# Shaping a minibinder against a histidine phosphatase family protein

The starting design is a 65-residue minibinder that lays one strand alongside a strand of its target and rests a helix on the neighboring surface. The target is a histidine phosphatase family protein from Alteromonadaceae. All structures and outcomes here are a model's predictions, plausible but untested by experiment.

Target sequence: MLKTLLTLLLLSLTQPLWAAEYNLYLLRHAEKQDDGSKDPSLTDDGRQQGLRLARLLQHGDIQRIYSTDYRRTRETVAALSELTGIDVQVYDPSDLNTFARALQQRGENAVIVGHSNTTPQLIGILGGEAKAMSESDYGDLYQLQIHQSNVITVHLSL

Starting design: QRRTIDIKIDGLTVKVTINDKEYEFKAESDEPALDLIKFILSGKLPEELKLLAEPIPDDAKVYIR

Co-folded model of the target and the binder:
């Protein structure tokens, strides 16, 4: 079992049969303050979640970072933006079909932070498979590996 | 055709589920565990893993270095 799996992994590194043209990374915002604000900032734990995201993805050839226009979403990707030097672009979560088409036409490695309701919806529009966010803690990351119309969904639970 | 990979980390144990097939990897330290995750996220996965991967028996473990 170990030799077979390792051998297959080593062969794939030289001549992969699946190679994504681009990867999309989607997540809901990190842990927010519960302070009654209509636009709360992240907690200290939420900022640490953002740092873990940045460390994970800093070498992932990220070309675009997208956020909705809230403190909690912008702060989730702030460390990644700083490490990569990529500015955060705001997107409109009320028109996910148009946004998904733009992502698909660009074909760029991108990070998209949104919300517990819109992020699973966007993943589905892009051809991925998302679990309901209410079953996961903060810090869940989805990666869509995309080649033409084919999508592999990677779900990382931290 | 849609394929899914679920990765769950519990200490130095990395559980990878490809569709309905589960693989368990025990890392000697955090670095090999992170390297496995980064490899999966590279987007360069062999089709053989998706088609030829077999479940690891409950009592068998894969060690990464």
């Amino acid at each position: 079992m170990l030799k077979t799996l390792l051998t297959l992994l080593l062969l794939s590194l030289t001549q992969p049969l699946w190679a994504a043209e681009y990867n999309l990374y989607l997540l809901r915002h990190a842990e927010k303050q519960d302070d009654g604000s209509k636009d709360p900032s992240l907690t200290d734990d939420g900022r640490q979640q953002g740092l873990r995201l940045a460390r994970l993805l800093q070498h992932g050839d990220i070309q675009r970072i997208y956020s909705t226009d809230y403190r909690r979403t912008r702060e989730t990707v702030a460390a990644l933006s700083e490490l990569t030097g990529i500015d955060v672009q705001v997107y409109d979560p009320s028109d996910l079909n148009t946004f998904a088409r733009a992502l698909q036409q660009r074909g760029e490695n991108a990070v998209i932070v949104g919300h517990s309701n819109t992020t699973p919806q966007l993943i589905g529009i892009l051809g991925g498979e998302a679990k309901a966010m209410s079953e996961s803690d903060y810090g869940d990351l989805y990666q869509l590996q995309i080649h033409q119309s084919n999508v592999i969904t990677v779900h990382l639970s931290l | 055709q849609r394929r899914t990979i679920d990765i769950k980390i519990d200490g130095l144990t990395v559980k990878v589920t490809i569709n309905d097939k589960e693989y368990e990897f025990k890392a000697e330290s955090d670095e090999p565990a992170l390297d496995l995750i980064k490899f999966i996220l590279s987007g360069k996965l062999p089709e053989e893993l998706k088609l030829l991967a077999e479940p690891i028996p409950d009592d068998a473990k894969v060690y990464i270095r």

Binder residues Arg3, Ile5 and Ile7 form backbone hydrogen bonds with target Thr153, His155 and Ser157, while their side chains cover target Ile152, Val154 and Leu156. From the binder's first helix, Ile37 meets target Leu156, and Leu41 meets target Leu56 and Gln143. The following loop and second helix lie near target Leu17 and Trp18.

Each mutant is made from, and compared with, the best design so far, called the reference.

## The first helix and the loops

The first mutant has aspartate in place of Leu34, a helix residue that grazes target Leu56. The substitution is computed to be strongly unfavorable and is dropped. Asp34 forms a salt bridge with target Arg55 and a hydrogen bond with target His59, but the binder shifts, losing contacts with target Ile152, Val154 and Gln145. The new polar pairs probably do not repay the packing lost elsewhere.

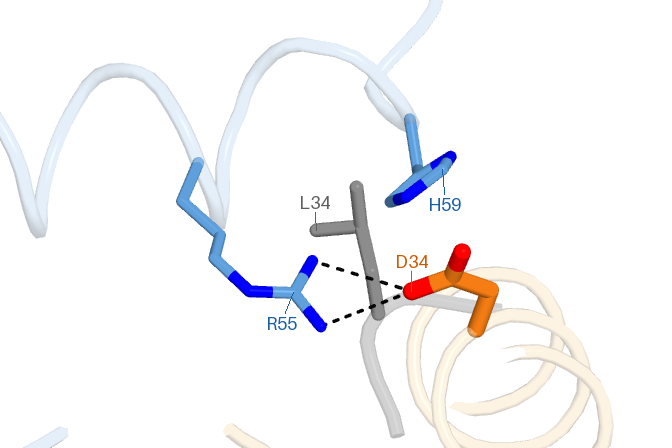
Aspartate (orange) in place of Leu34 (gray), with target Arg55 and His59 (blue). These views use one predicted model apiece and draw its polar contacts as dashes; the text goes by what most predictions agree on, which may be fewer bonds.

The next mutant has asparagine in place of Arg3, valine in place of Ile9, glutamate in place of Asp30 and tyrosine in place of Lys44. Arg3 lies against target Ile152, Ile9 brushes the target's C-terminus, Asp30 has no steady partner, and Lys44 skims target Pro16 and Trp18. This mutant scores above the start and becomes the reference. In a shifted pose, Val9 bonds to the backbone of target Ser157 and contacts Leu158, while Tyr44 rests on target Leu11 and Pro16. Longer strand pairing and added nonpolar contact may outweigh the packing lost at position 3, though no substitution can be credited alone.

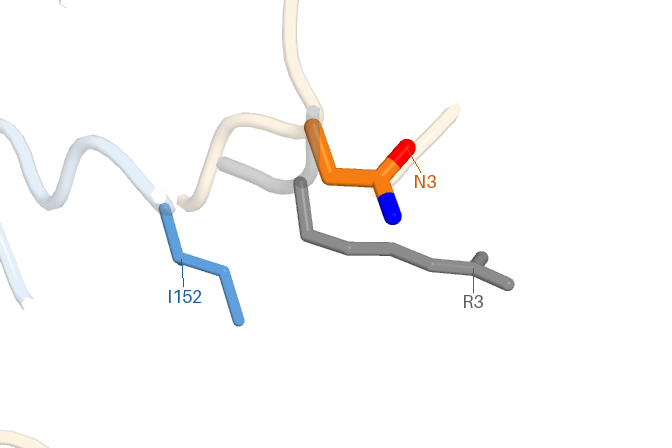
Asparagine in place of Arg3, with target Ile152.

Isoleucine in place of Lys38 comes with glutamine in place of Gly43. Both old residues make only light contact, Lys38 with target Leu56 and Gly43 with target Pro16, Trp18 and Gln145. The modelled interaction gets weaker, so the reference stays. Ile38 gains nothing, while Gln43 reaches target Ala20, Asn23 and Gln145 as the binder moves. The loop may prefer glycine's small size and flexibility.

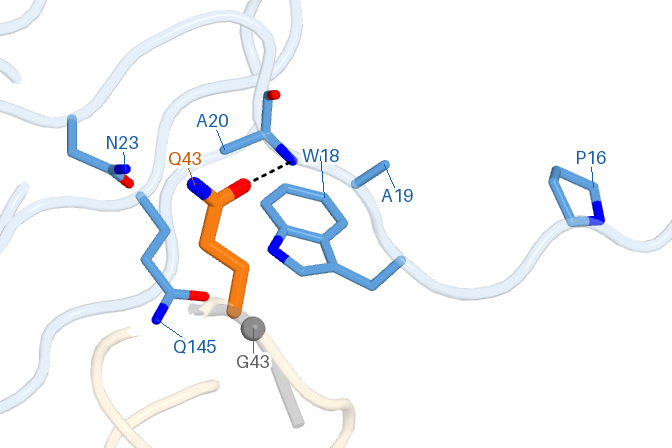
Glutamine in place of Gly43, with target Pro16, Trp18, Ala20, Asn23 and Gln145.

Leucine in place of Phe39 changes a helix residue lying just within reach of target Leu8 and Leu11. It is computed to be favorable and is carried forward. Leu39 has no steady target contact in this model, so the contacts do not explain the gain.

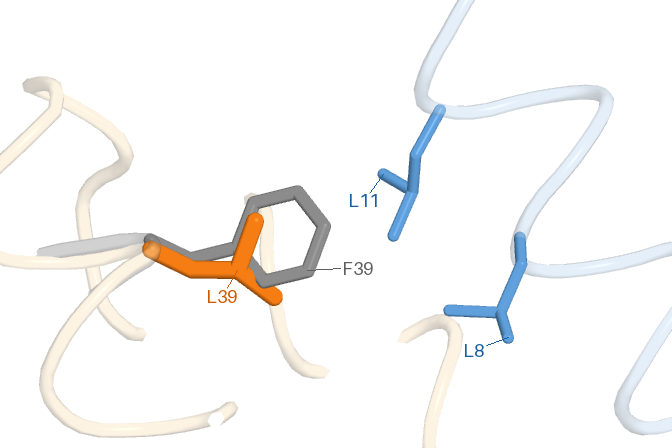
Leucine in place of Phe39, with target Leu8 and Leu11.

Serine in place of Gln1 alters the binder's N-terminal residue, which has no lasting contact with the target. The mutant scores level with the reference, and Gln1 stays. Serine finds no partner either.

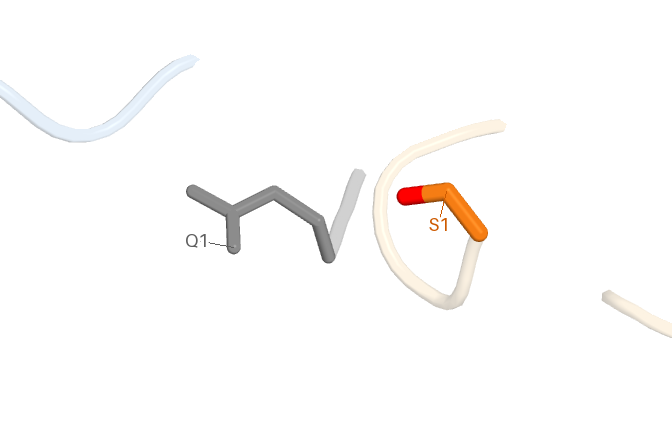
Serine in place of Gln1, with no target residue close enough to show.

## The paired strand and the helices beside it

Another mutant combines glutamine in place of Lys8, leucine in place of Ile37, proline in place of Leu41 and aspartate in place of Glu54. Lys8 grazes target Ser157, Ile37 contacts target Leu156, and Glu54 is unengaged. Leu41 sits against target Leu56, Gln143 and Val154, its backbone bonded to Gln143 and Gln145. The set is computed to be strongly unfavorable and is discarded. The model cannot place this binder reliably. Proline is the likeliest cause, since it lacks an amide hydrogen and distorts helices, but it is not tested alone.

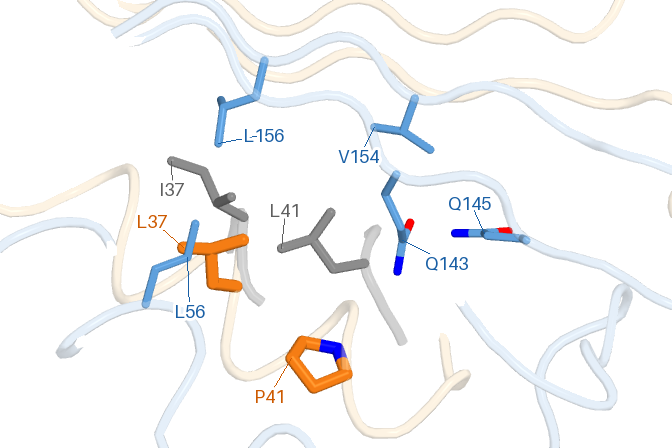
Proline in place of Leu41 and leucine in place of Ile37, overlaid on the earlier pose with target Leu56, Gln143, Gln145, Val154 and Leu156.

Serine in place of Thr4 is paired with tryptophan in place of Glu48. On the strand, Thr4 leans on target Glu129; on the second helix, Glu48 brushes target Leu11. The pair scores below the reference and is dropped. Ser4 keeps only faint contacts, Trp48 finds no steady partner, and a shift takes binder Lys38 off target Leu56. Losing threonine's methyl group may contribute.

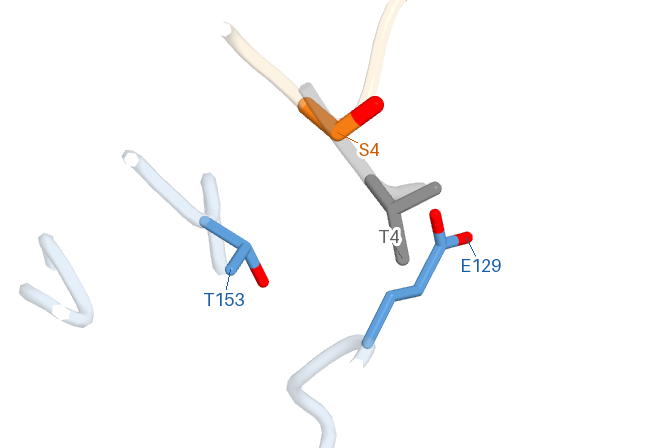
Serine in place of Thr4, with target Glu129 and Thr153.

Next come glutamate in place of Asn3, threonine in place of Asp6, glutamine in place of Leu41 and lysine in place of Glu48. Asn3 pairs with target Thr153, Asp6 forms a salt bridge with target Lys131, and Leu41 and Glu48 sit as before. The modelled interaction gets much weaker, and none is kept. The salt bridge disappears, and Gln41 retains its backbone bonds but loses target Leu56 and Val154. A polar amide probably suits those nonpolar neighbors poorly. New contacts from Glu3 to target Ile152 and Lys48 to target Gln15 apparently cannot compensate.

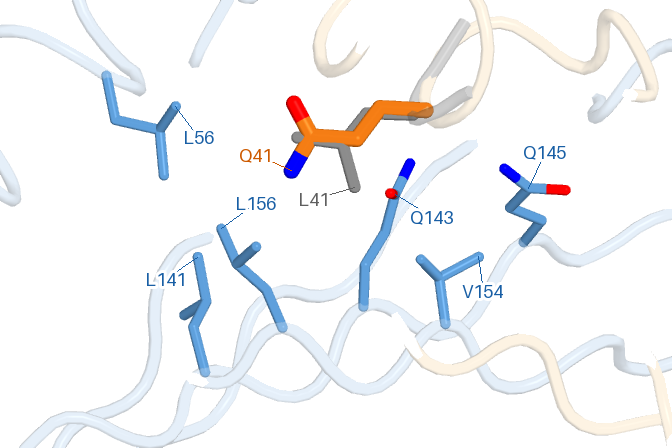
Glutamine in place of Leu41, with target Leu56, Leu141, Gln143, Gln145, Val154 and Leu156.

Methionine in place of Lys8, which skims target Ser157, accompanies leucine in place of the unengaged Glu54. Together they are computed to be unfavorable, and the reference stands. The contacts are essentially unchanged and offer no explanation.

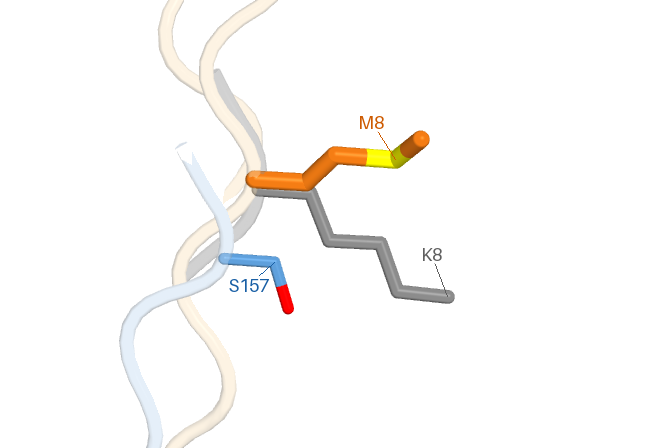
Methionine in place of Lys8, with target Ser157.

## The rim of the interface

One mutant carries histidine in place of Arg2, aspartate in place of Glu48, phenylalanine in place of Leu51 and leucine in place of Glu54. Arg2 rests on target Glu129, Glu48 and Leu51 graze target Leu11 and Thr7 respectively, and Glu54 is free. The computed effect is neutral, leaving the reference in place. His2 moves to target Ile152 and the others make no steady contact, suggesting an even trade of peripheral contacts.

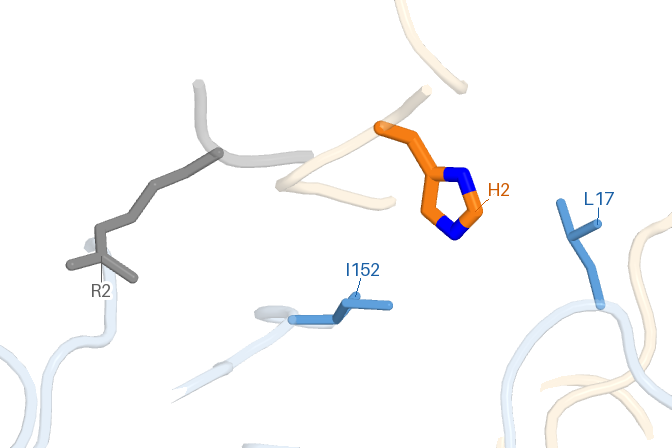
Histidine in place of Arg2, with target Leu17 and Ile152.

Tryptophan in place of Tyr44 enlarges a loop residue that, in the current reference, only brushes target Leu11. The modelled interaction stays about the same, and tyrosine is retained. Trp44 spreads over target Leu11, Gln15 and Pro16, so broader contact need not mean stronger predicted binding.

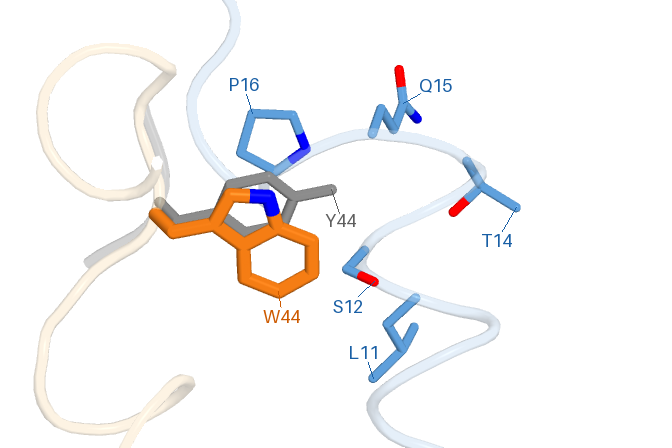
Tryptophan in place of Tyr44, with target Leu11, Gln15 and Pro16.

## The target's sheet and adjoining helix

The next set is histidine in place of Arg2, tryptophan in place of Asn3, leucine in place of Ile7 and asparagine in place of Leu51. Arg2 contacts target Glu129, Asn3 pairs with target Thr153, Ile7 covers target Val154 and Leu156, and Leu51 skims target Thr7. It scores far below the reference and is dropped. Leu7 preserves the strand contacts and Trp3 gains target Ile152, but binder Lys38 leaves target Leu56 and binder Leu41 loses its bond to target Gln145. Changes along the strand may unsettle the helix, though the cause is not isolated.

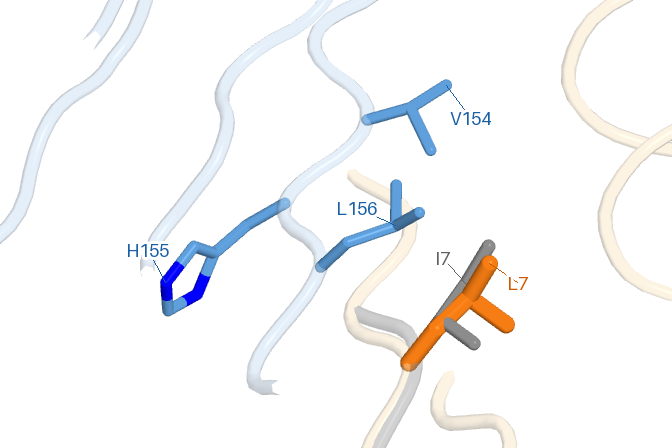
Leucine in place of Ile7, with target Val154, His155 and Leu156.

Around the first helix, a mutant has lysine in place of Leu34, phenylalanine in place of Lys38, tryptophan in place of Leu41 and asparagine in place of Gly43. The three helix residues all lie against target Leu56, and Gly43 grazes target Gln145. The modelled interaction gets much weaker, so the reference holds. Trp41 reaches target Tyr25, Leu57 and Leu141, and Asn43 meets target Ala20 and Gln145, but the pose shifts and positions 34 and 38 lose Leu56. Tryptophan may be too bulky, or its companions may mask a benefit.

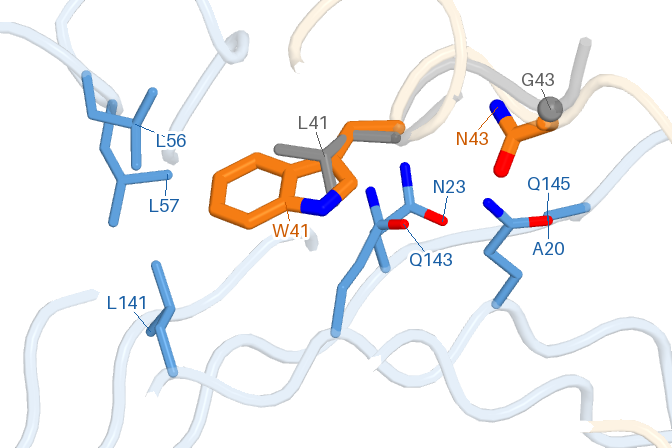
Tryptophan in place of Leu41 and asparagine in place of Gly43, with target Ala20, Leu56, Leu57, Leu141, Gln143 and Gln145.

Tryptophan in place of Arg2 and valine in place of Tyr44 change loop residues that touch target Glu129 and, lightly, target Leu11. The pair is computed to be unfavorable and is not kept. Trp2 settles on target Ile152, while Val44 has no steady contact, perhaps because valine is too short to reach where either aromatic ring can.

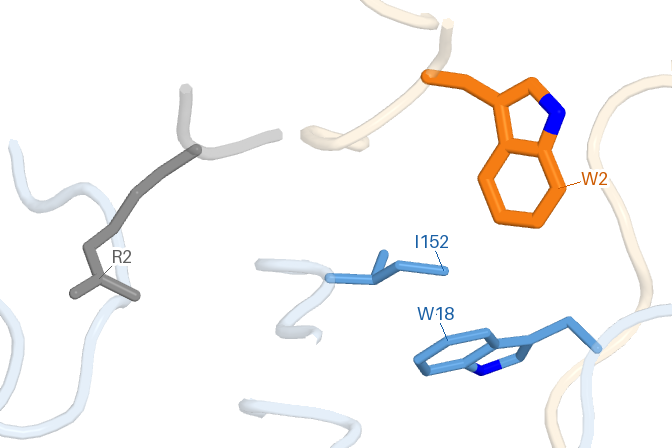
Tryptophan in place of Arg2, with target Trp18 and Ile152.

Threonine in place of Ile5 alters the strand residue covering target Ile152 and Val154. This mutant scores below the reference, and isoleucine stays. Thr5 keeps the backbone bonds and the Val154 contact but loses Ile152. Since this substitution comes alone, it suggests that nonpolar coverage matters beyond strand pairing.

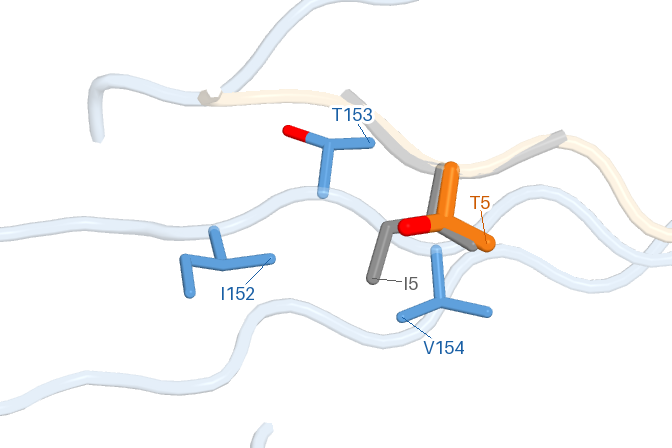
Threonine in place of Ile5, with target Ile152, Thr153 and Val154.

Arginine in place of Lys38 comes with phenylalanine in place of Leu41. Both old residues touch target Leu56, and Leu41 also meets target Gln143 and Val154. The modelled interaction gets stronger, making this the reference. Phe41 keeps leucine's contacts and adds target Tyr25, Leu57 and Leu141. Arg38 hydrogen-bonds to the backbone of target Arg55 and Leu56, and binder Glu30, Leu34 and Ile37 gain contacts on that same helix. The ring plausibly fills a hydrophobic pocket while arginine secures its edge, but their shares cannot be separated.

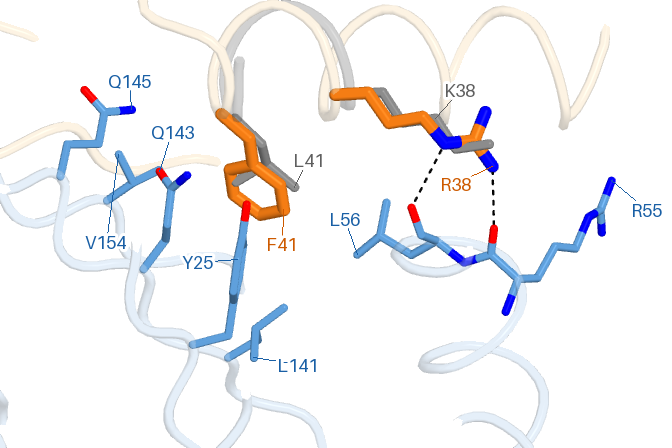
Phenylalanine in place of Leu41 and arginine in place of Lys38, with target Tyr25, Arg55, Leu56, Leu141, Gln143 and Val154.

Another mutant has glutamine in place of Glu31, proline in place of Phe41, aspartate in place of Glu48 and tyrosine in place of Arg65. Glu31 forms a salt bridge with target Arg55, Phe41 occupies the pocket, Glu48 contacts target Leu17, and the backbone of Arg65 bonds to target Thr4. The combination scores far below the reference and is discarded. No dependable placement emerges, as with the earlier proline mutant. Proline probably both empties the pocket and disturbs the helix, although the other substitutions may contribute.

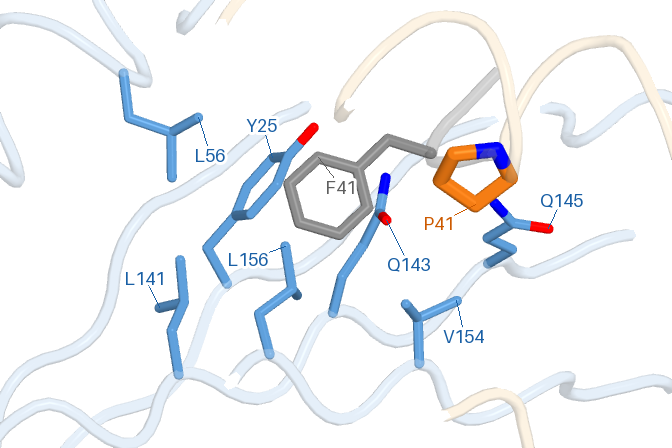
Proline in place of Phe41, overlaid on the earlier pose with target Tyr25, Leu56, Leu141, Gln143 and Val154.

## The whole interface

The best design scores far above the start. It carries the substituted residues Asn3, Val9, Glu30, Arg38, Leu39, Phe41 and Tyr44.

Final design: QRNTIDIKVDGLTVKVTINDKEYEFKAESEEPALDLIRLIFSGYLPEELKLLAEPIPDDAKVYIR

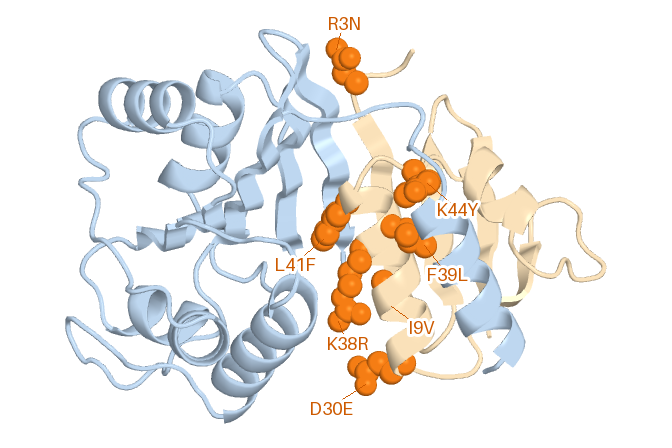
The final complex, with the target pale blue, the binder pale orange and side chains that differ from the start as orange spheres.

The predictions favor a binder strand paired with target Thr153 through Ser157, with branched nonpolar side chains at binder positions 5, 7 and 9 covering target Ile152, Val154, Leu156 and Leu158. On the first helix, they favor phenylalanine at 41 in the pocket around target Leu56 and Leu141, together with arginine at 38, leucine at 34 and glutamates at 30 and 31 facing target Arg55. Leucine at 39 and an aromatic ring at 44 are also preferred, and both lie against target Leu11 in the final model.

The predictions disfavor aspartate at 34 and threonine at 5. With less certainty, because other substitutions accompany them, they also disfavor proline, glutamine or tryptophan at 41 and larger residues in place of Gly43. New contacts appear most useful when they leave the existing strand and helix packing intact.